# Recognizing a Mixed Polar and Nonpolar Site on a HocA Family Protein

A surface that mixes nonpolar side chains with positive charges and exposed backbone sets a binder a difficult problem: it must cover the greasy parts without stranding polar groups away from water. Here such a site, built partly of methionine, valine, arginine and lysine, belongs to an Immunity 26/phosphotriesterase HocA family protein from Maricaulis sp. Its partner is a helical minibinder of 83 residues.

Target sequence: MKTTGDVLAISLPNGSFAYAKVLEFPLVAFFDQFSSEILPISALVHVPIAFRVWVMKKVVDSRRWKKIGEMPLSADDVADREFFSRDMVSKKLVVHRGHDTIPASIERCSGLELAMVWNQTAIEERLECLQKGELSPIVIRAKKCCLSSNLPKRTATSFGPRRLRKYNTFPPALFRDSTCGSGSFAPSTRPRHAPG

Starting binder: MKSYEELLKIKEEVMKEIDSQPFKSPSDYYNFLNKLAVQYFGDDLEKFEKAFKKVLKRNGNKAKFKNKKAFKKFVEEILEILA

Modelled complex:
């Protein structure tokens, strides 16, 4: 129904409109632009993208997100985009880029979006927060998850950090086992939400 | 703290979301668990993580799922502990 380059007008619960550009499925770019009435495409040409996240197919294809035209994709729209995720037991971080997952530090994940597929409620809340100049609760919580992660553990003598040569934390076998399975060919980005 | 009625609504929505998405890699399951924690239980992530760890132990400390049905059962057990 919707295809790459489609520009959508999103009717927010507060009665204003927000705007999105459909990228390579399931990635969607959201404009930093709001309005009381639906704007023409020409008004969006120079508007910056506020964020890009994975969105459920059903949400993108819904009648509530109305196609108003098409735009070409920018270089930033087509670039391989990184997302982070966190193991809930070990608290270790990984970065997703295309089909690859690699172990990552807090610094490496700083500023990345959480690897999740957003539903309609979450996107609408985020857009209304953006309109008010505020961070959404989900964005705040994702940042807290990143900052509270565990660093690679070090088995050291009583003086720890000064014995780096004896303890190698760079090849985390656990991440390779959990990320190298069969996932390189199975995109996690194709949501199939049943209407509720 | 969420009411029983709120948890039932969350459960219904979450199960529909799982049904609507392909889960083709182990990362898909972990990413959904992160979403569940952050979107629905972010006010008390510690409580969510404790429930997750309890269900994980029931499943032999394995977070590998044969199919969506097994994953939905795992998630349902987490939500039951949080109720």
């Amino acid at each position: 129904m919707k295809t790459t380059g489609d520009v959508l007008a999103i009717s927010l619960p507060n009665g204003s409109f927000a705007y999105a550009k459909v990228l390579e499925f399931p990635l969607v770019a959201f404009f930093d632009q709001f309005s009381s009435e639906i704007l023409p495409i020409s008004a969006l040409v120079h508007v910056p993208i506020a964020f890009r996240v994975w969105v459920m197919k059903k949400v993108v294809d819904s009648r509530r997100w109305k196609k108003i035209g098409e735009m070409p994709l920018s270089a930033d729209d087509v670039a391989d985009r990184e997302f982070f995720s966190r193991d809930m037991v070990s608290k270790k971080l990984v970065v997703h880029r295309g089909h690859d997952t690699i172990p990552a530090s807090i610094e490496r994940c700083s500023g990345l979006e959480l690897a999740m597929v957003w539903n309609q409620t979450a996107i609408e809340e985020r857009l209304e927060c953006l309109q008010k100049g505020e961070l959404s609760p989900i964005v705040i919580r994702a940042k807290k998850c990143c900052l509270s992660s565990n660093l690679p553990k070090r088995t050291a003598t009583s003086f720890g950090p000064r014995r780096l040569r004896k303890y190698n934390t760079f090849p985390p076998a656990l991440f390779r086992d959990s990320t190298c399975g069969s996932g390189s060919f199975a995109p996690s980005t194709r949501p199939r939400h049943a209407p509720g | 703290m969420k009411s029983y009625e709120e948890l039932l609504k969350i459960k219904e929505e979450v199960m529909k979301e799982i049904d609507s998405q392909p889960f083709k890699s182990p990362s898909d399951y972990y990413n959904f668990l992160n979403k569940l924690a952050v979107q629905y239980f972010g006010d008390d992530l510690e409580k969510f993580e404790k429930a997750f760890k309890k269900v994980l132990k029931r499943n032999g400390n394995k977070a590998k799922f044969k199919n969506k049905k097994a994953f939905k059962k795992f998630v349902e057990e987490i939500l039951e502990i949080l109720a």

All structures and outcomes below are computed, from an assessment of the predicted interface, and none is measured. Each round makes a swap in the working design, the best binder so far, and compares the result with it.

## Round 1: E49→Q

The E49→Q variant is predicted to bind far less tightly than the working design. In the binder's third helix, E49 forms salt bridges with target R86 and K91. Glutamine has nearly the same shape but no charge, and the variant finds no reliable placement. The charge itself therefore appears to matter, and E49 stays.

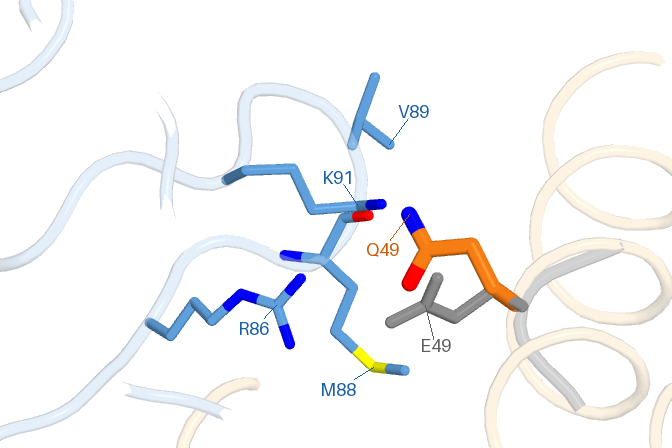
E49→Q laid onto the earlier pose beside target R86, M88, V89 and K91, with the old side chain gray, the new one orange and target residues blue. Dashes in these pictures mark polar contacts in a single prediction; the text goes by what most predictions agree on, which may be fewer bonds.

## Round 2: Q21→R

The Q21→R swap seems to hurt predicted binding badly. Q21, in the loop after the binder's first helix, only grazes target V117, and with arginine the complex becomes uncertain. A longer, positive side chain may be hard to accommodate, but so faint a contact does not explain the loss. The swap is dropped.

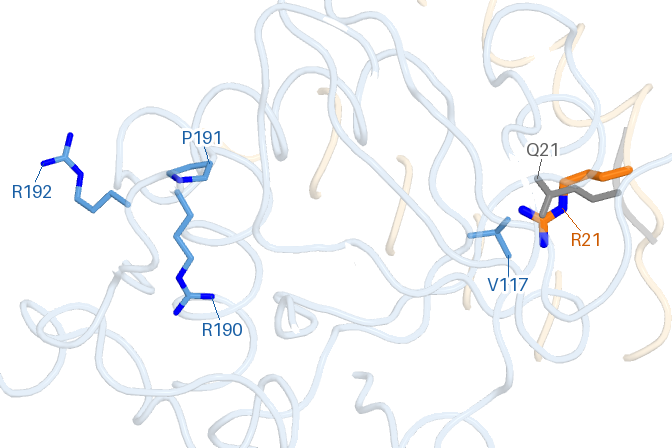
Q21→R with target V117, R190, P191 and R192.

## Round 3: P22→E

P22→E gives a binder expected to be on par with the working design. Neither residue holds a steady target contact from this loop position. The pose shifts and binder S20 settles against target K58, without net benefit, so proline remains.

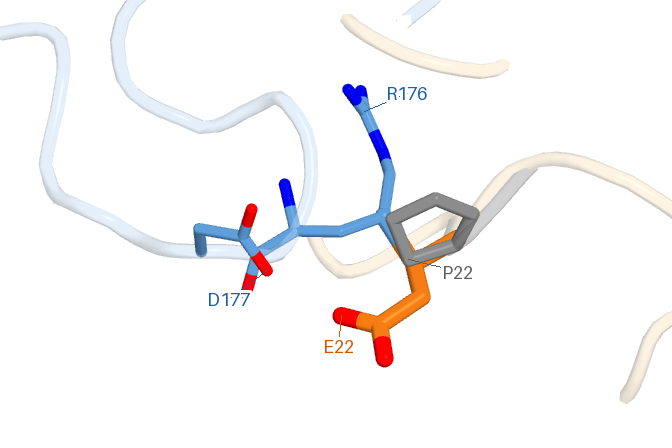
P22→E near target R176 and D177, with the old binder laid onto the new pose.

## Round 4: E17→L

The computed effect of E17→L is strongly unfavorable for binding. E17, in the binder's first helix, rests against target M56 and N119 and hydrogen-bonds to the latter. Leucine could offer packing but cannot make that bond, and no dependable pose emerges. The polar tip is probably important, and E17 is retained.

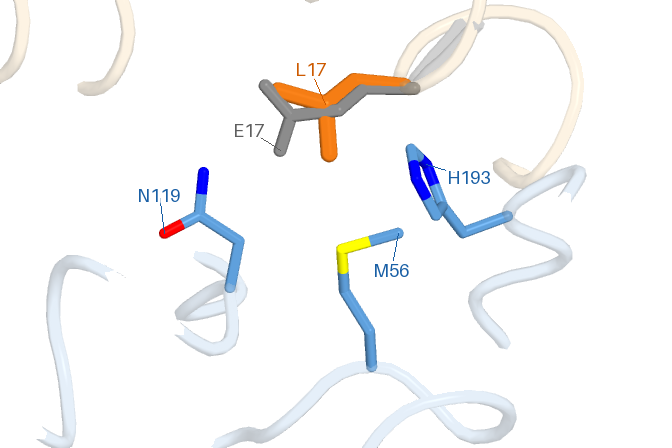
E17→L laid onto the earlier pose, with target M56, N119 and H193.

## Round 5: S27→G

Modelled binding after S27→G is worse than that of the working design. S27, in the binder's second helix, brushes target H96 and T101, whereas glycine, in a shifted pose, brushes target F170, P171 and L174. Binder Y30 and L33 gain packing against target M88, and binder E49 against target K91, but binder V38 leaves target I138. Glycine's flexibility may weaken the helix. The swap is set aside.

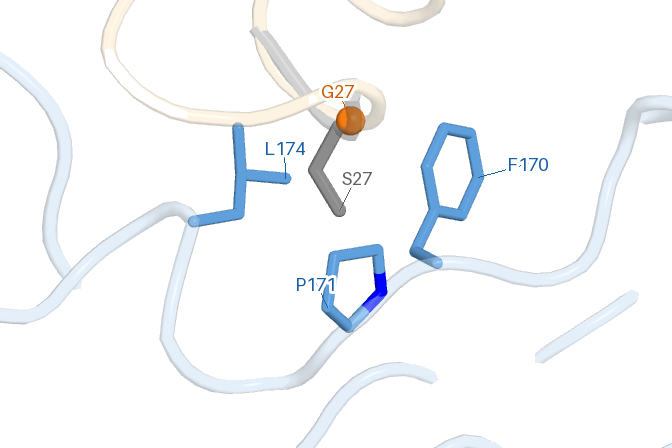
S27→G by target F170, P171 and L174, with the old binder laid onto the new pose.

## Round 6: Q21→P

The Q21→P variant is expected to bind much more weakly than the working design. The loop's light touch on target V117 disappears and the binder moves. Its L45 reaches target C145, while its N31 and V38 part from target A115 and I138, respectively. Proline restricts the backbone, which may misalign the following helix. Q21 stays.

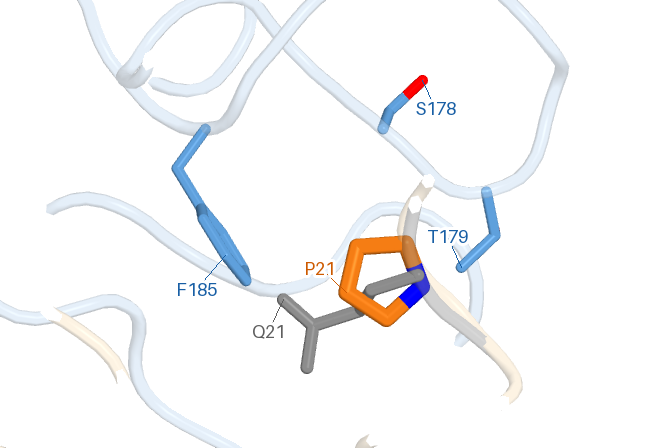
Q21→P near target S178, T179 and F185, with the old binder laid onto the new pose.

## Round 7: D43→A

The D43→A swap appears to do severe harm in the prediction. D43, in the loop between the binder's second and third helices, forms a salt bridge with target R141. Alanine removes the carboxylate, and the binder no longer docks convincingly, which suggests that this group helps position it. The swap is discarded.

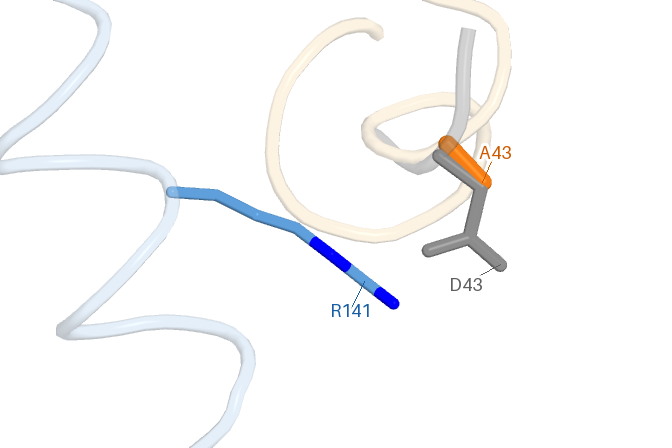
D43→A with target R141.

## Round 8: D43→N

D43→N yields what is predicted to be a far poorer binder. Asparagine preserves aspartate's size and can hydrogen-bond, but it cannot form an ion pair with target R141. The placement is again doubtful, so shape and polarity seem insufficient, and aspartate remains.

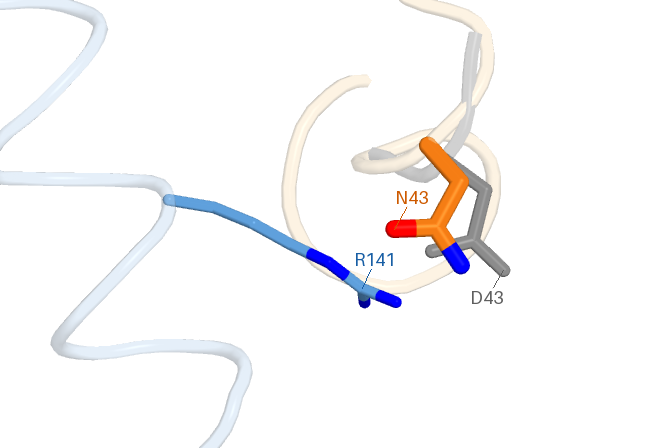
D43→N laid onto the earlier pose, with target R141.

## Round 9: K53→L

The predicted effect of K53→L is unfavorable for binding. K53, in the binder's third helix, lies near target K91, so removing its charge might have relieved a repulsion. However, leucine makes no lasting target contact, and the pose shifts. The contacts leave the loss unexplained, and lysine is kept.

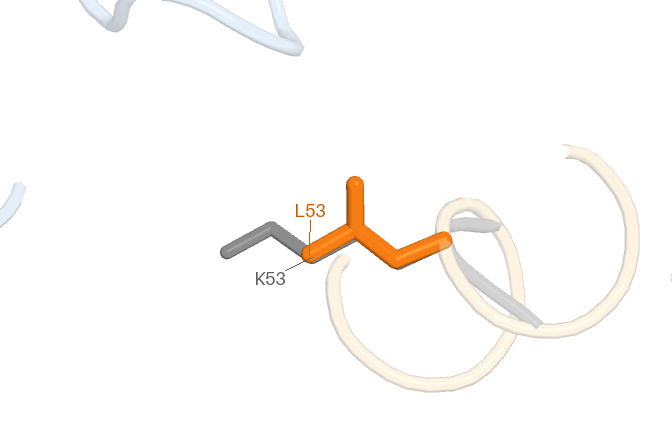
K53→L with the old binder laid onto the new pose and no target residue close enough to draw.

## Round 10: D43→Q

Computed binding after D43→Q falls far below that of the working design. Glutamine offers more reach but again forfeits the salt bridge to target R141, and no trustworthy complex results. Alanine, asparagine and glutamine all lack aspartate's charge, the likeliest common cause. D43 stays.

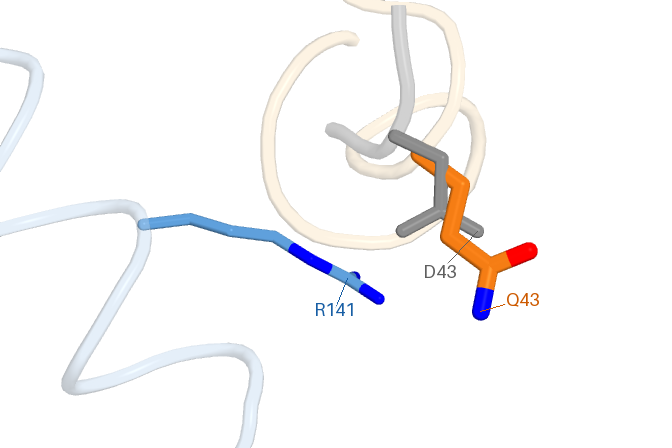
D43→Q with target R141.

## Round 11: E17→R

The E17→R variant is predicted to hold the target far less tightly. A long, positive hydrogen-bond donor replaces the acceptor that met target N119 beside M56, and the pose becomes unreliable. Together with the leucine result, this suggests a need for glutamate's acceptor oxygens or its charge. The swap is rejected.

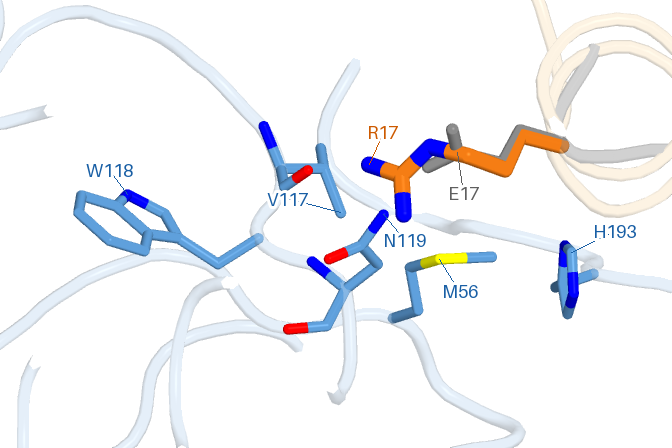
E17→R laid onto the earlier pose, with target M56, V117, W118, N119 and H193.

## Round 12: D28→F

The D28→F swap seems to damage modelled binding greatly. D28, in the binder's second helix, has no regular partner, while phenylalanine leans on target L174. In the altered pose, binder V38 meets target A142 and C145, and binder L45 also meets C145. But binder N31 leaves target A115, and V38 loses both its packing against target I138 and its backbone hydrogen bond to target R141. The new nonpolar contacts apparently cannot repay these losses, so the working design is still the starting sequence.

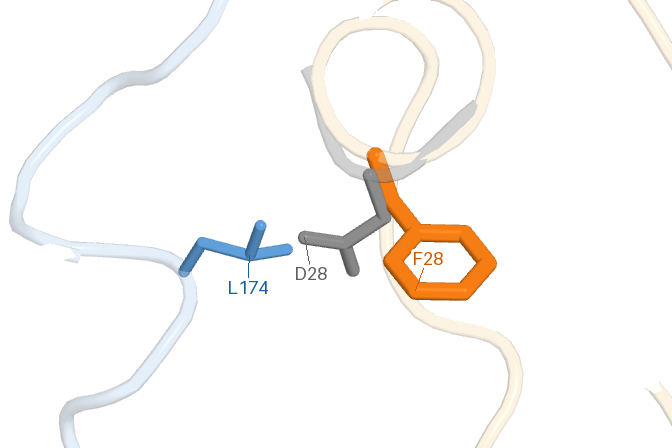
D28→F beside target L174, with the old binder laid onto the new pose.

## Round 13: Y30→Q

Y30→Q gives what is predicted to be a better binder. Y30, in the binder's second helix, only skims target D87. Glutamine lies against target R86, D87 and M88 and hydrogen-bonds to the backbone of R86. A slender, flexible amide plausibly fits this loop's exposed backbone better than a broad ring does.

As the pose adjusts, binder N34 gains a hydrogen bond to target S85, and binder L56 meets target V89. Binder V38 loses target I138, and the salt bridge from binder D43 to target R141 also goes, so that bridge is evidently not required in every pose. Y30→Q is carried forward.

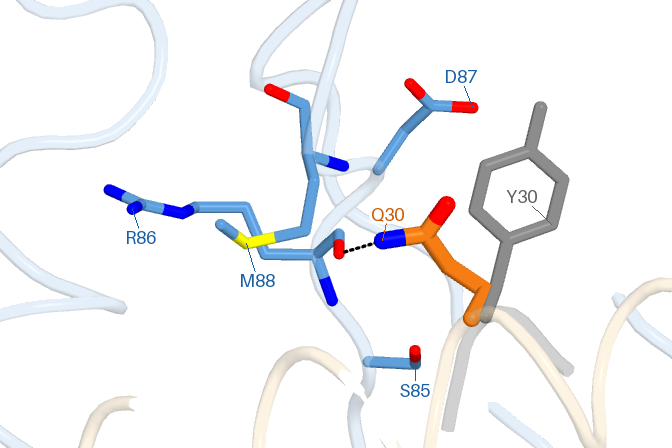
Y30→Q with target S85, R86, D87 and M88.

## Round 14: K35→Y

The computed effect of K35→Y, made in the design carrying Q30, is favorable for binding. K35, in the binder's second helix, rests on target M116 and hydrogen-bonds to the backbone of target V117. Tyrosine spreads across target M56, M116, V117 and N119 and hydrogen-bonds to N119. The likely advantage is a ring that covers nonpolar surface while its hydroxyl serves the polar edge.

The pose shifts again. Binder S20 meets target K58, and binder Q21 lies against target M56 and bonds to the backbone of target K57. Lost are the packing of binder E17 against target N119 and of binder Q30 against target D87, along with a hydrogen bond from binder N31 to target S85. K35→Y joins the working design.

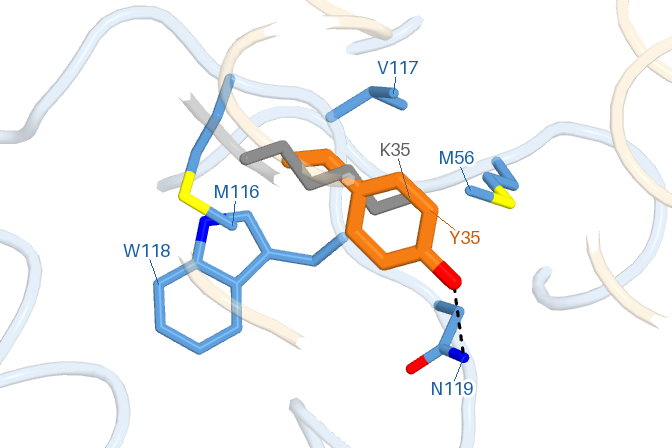
K35→Y with target M56, M116, V117, W118 and N119.

## Round 15: Q21→E

Predicted binding after Q21→E is about equal to that of the working design. Glutamate keeps the contact with target M56 and the backbone bond to target K57, and it adds packing against K57 and a bond to the backbone of target K58. Binder V38 also reaches target A142. The cost of taking water from a carboxylate may offset these gains. Q21 stays.

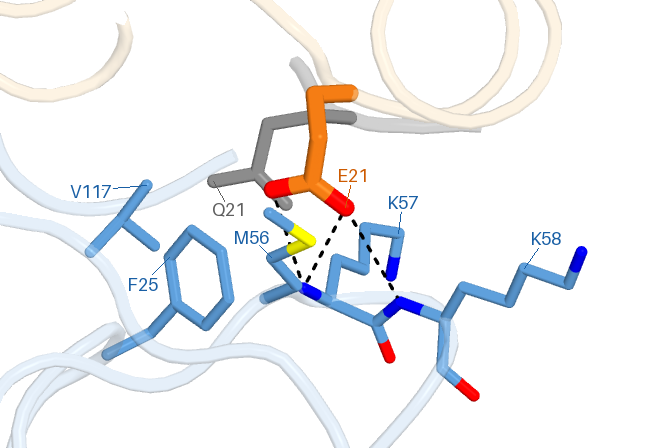
Q21→E with target F25, M56, K57, K58 and V117.

## Round 16: S27→Q

The S27→Q variant is expected to bind about as well as the working design. Binder S27 now has no persistent partner, and glutamine only grazes target H96 and A115 as the pose shifts. Such peripheral contact probably adds little, and serine remains.

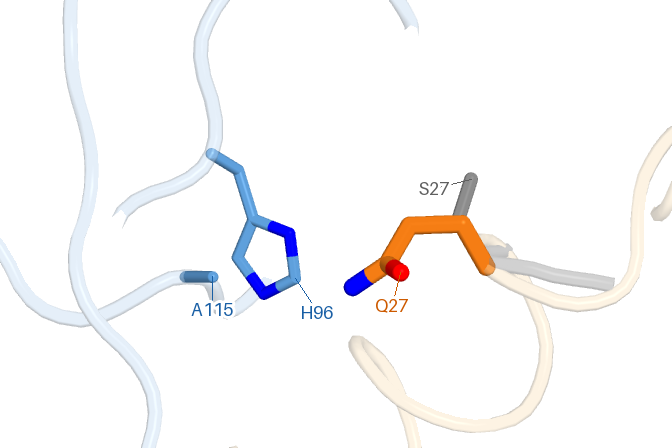
S27→Q with target H96 and A115.

## The resulting design: Y30→Q + K35→Y

The best design overall carries Y30→Q + K35→Y. It is predicted to bind far better than the starting binder, with a confidently modelled interface.

Final binder: MKSYEELLKIKEEVMKEIDSQPFKSPSDYQNFLNYLAVQYFGDDLEKFEKAFKKVLKRNGNKAKFKNKKAFKKFVEEILEILA

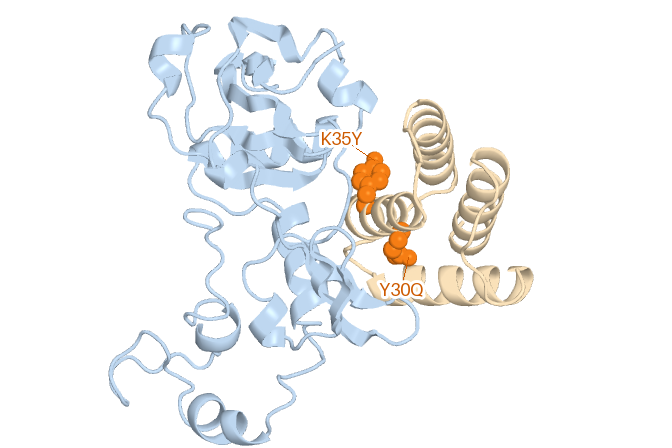
The whole final complex, target pale blue and binder pale orange, with the side chains from Y30→Q + K35→Y as orange spheres.

## What this target wants from a binder

The predictions favor a second helix that combines nonpolar cover with hydrogen bonds. Binder Y35 and F32 lay aromatic rings over target M56 and V117, with Y35 also bonding to target N119. Binder N31 and N34 bond to the target backbone at V117 and A115, while binder V38 and Q39 engage target I138 and R141. At position 30, glutamine is favored over tyrosine, although its loop contacts are not among the steady ones in the final complex.

On one flank, the models favor a negative charge at binder position 49 for target R86 and K91, with the rings of binder F48 and F52 covering the target's M88–V89 loop. On the other, they favor binder E17 as a partner for target N119 and, with Q30 and Y35 present, glutamine or glutamate at 21 for the backbone of target K57.

The swaps to avoid, all judged in the starting design, are glutamine at 49, leucine or arginine at 17, arginine or proline at 21, glycine at 27, phenylalanine at 28 and leucine at 53. Aspartate also remains the safer choice at 43, even though its salt bridge is absent from the final pose.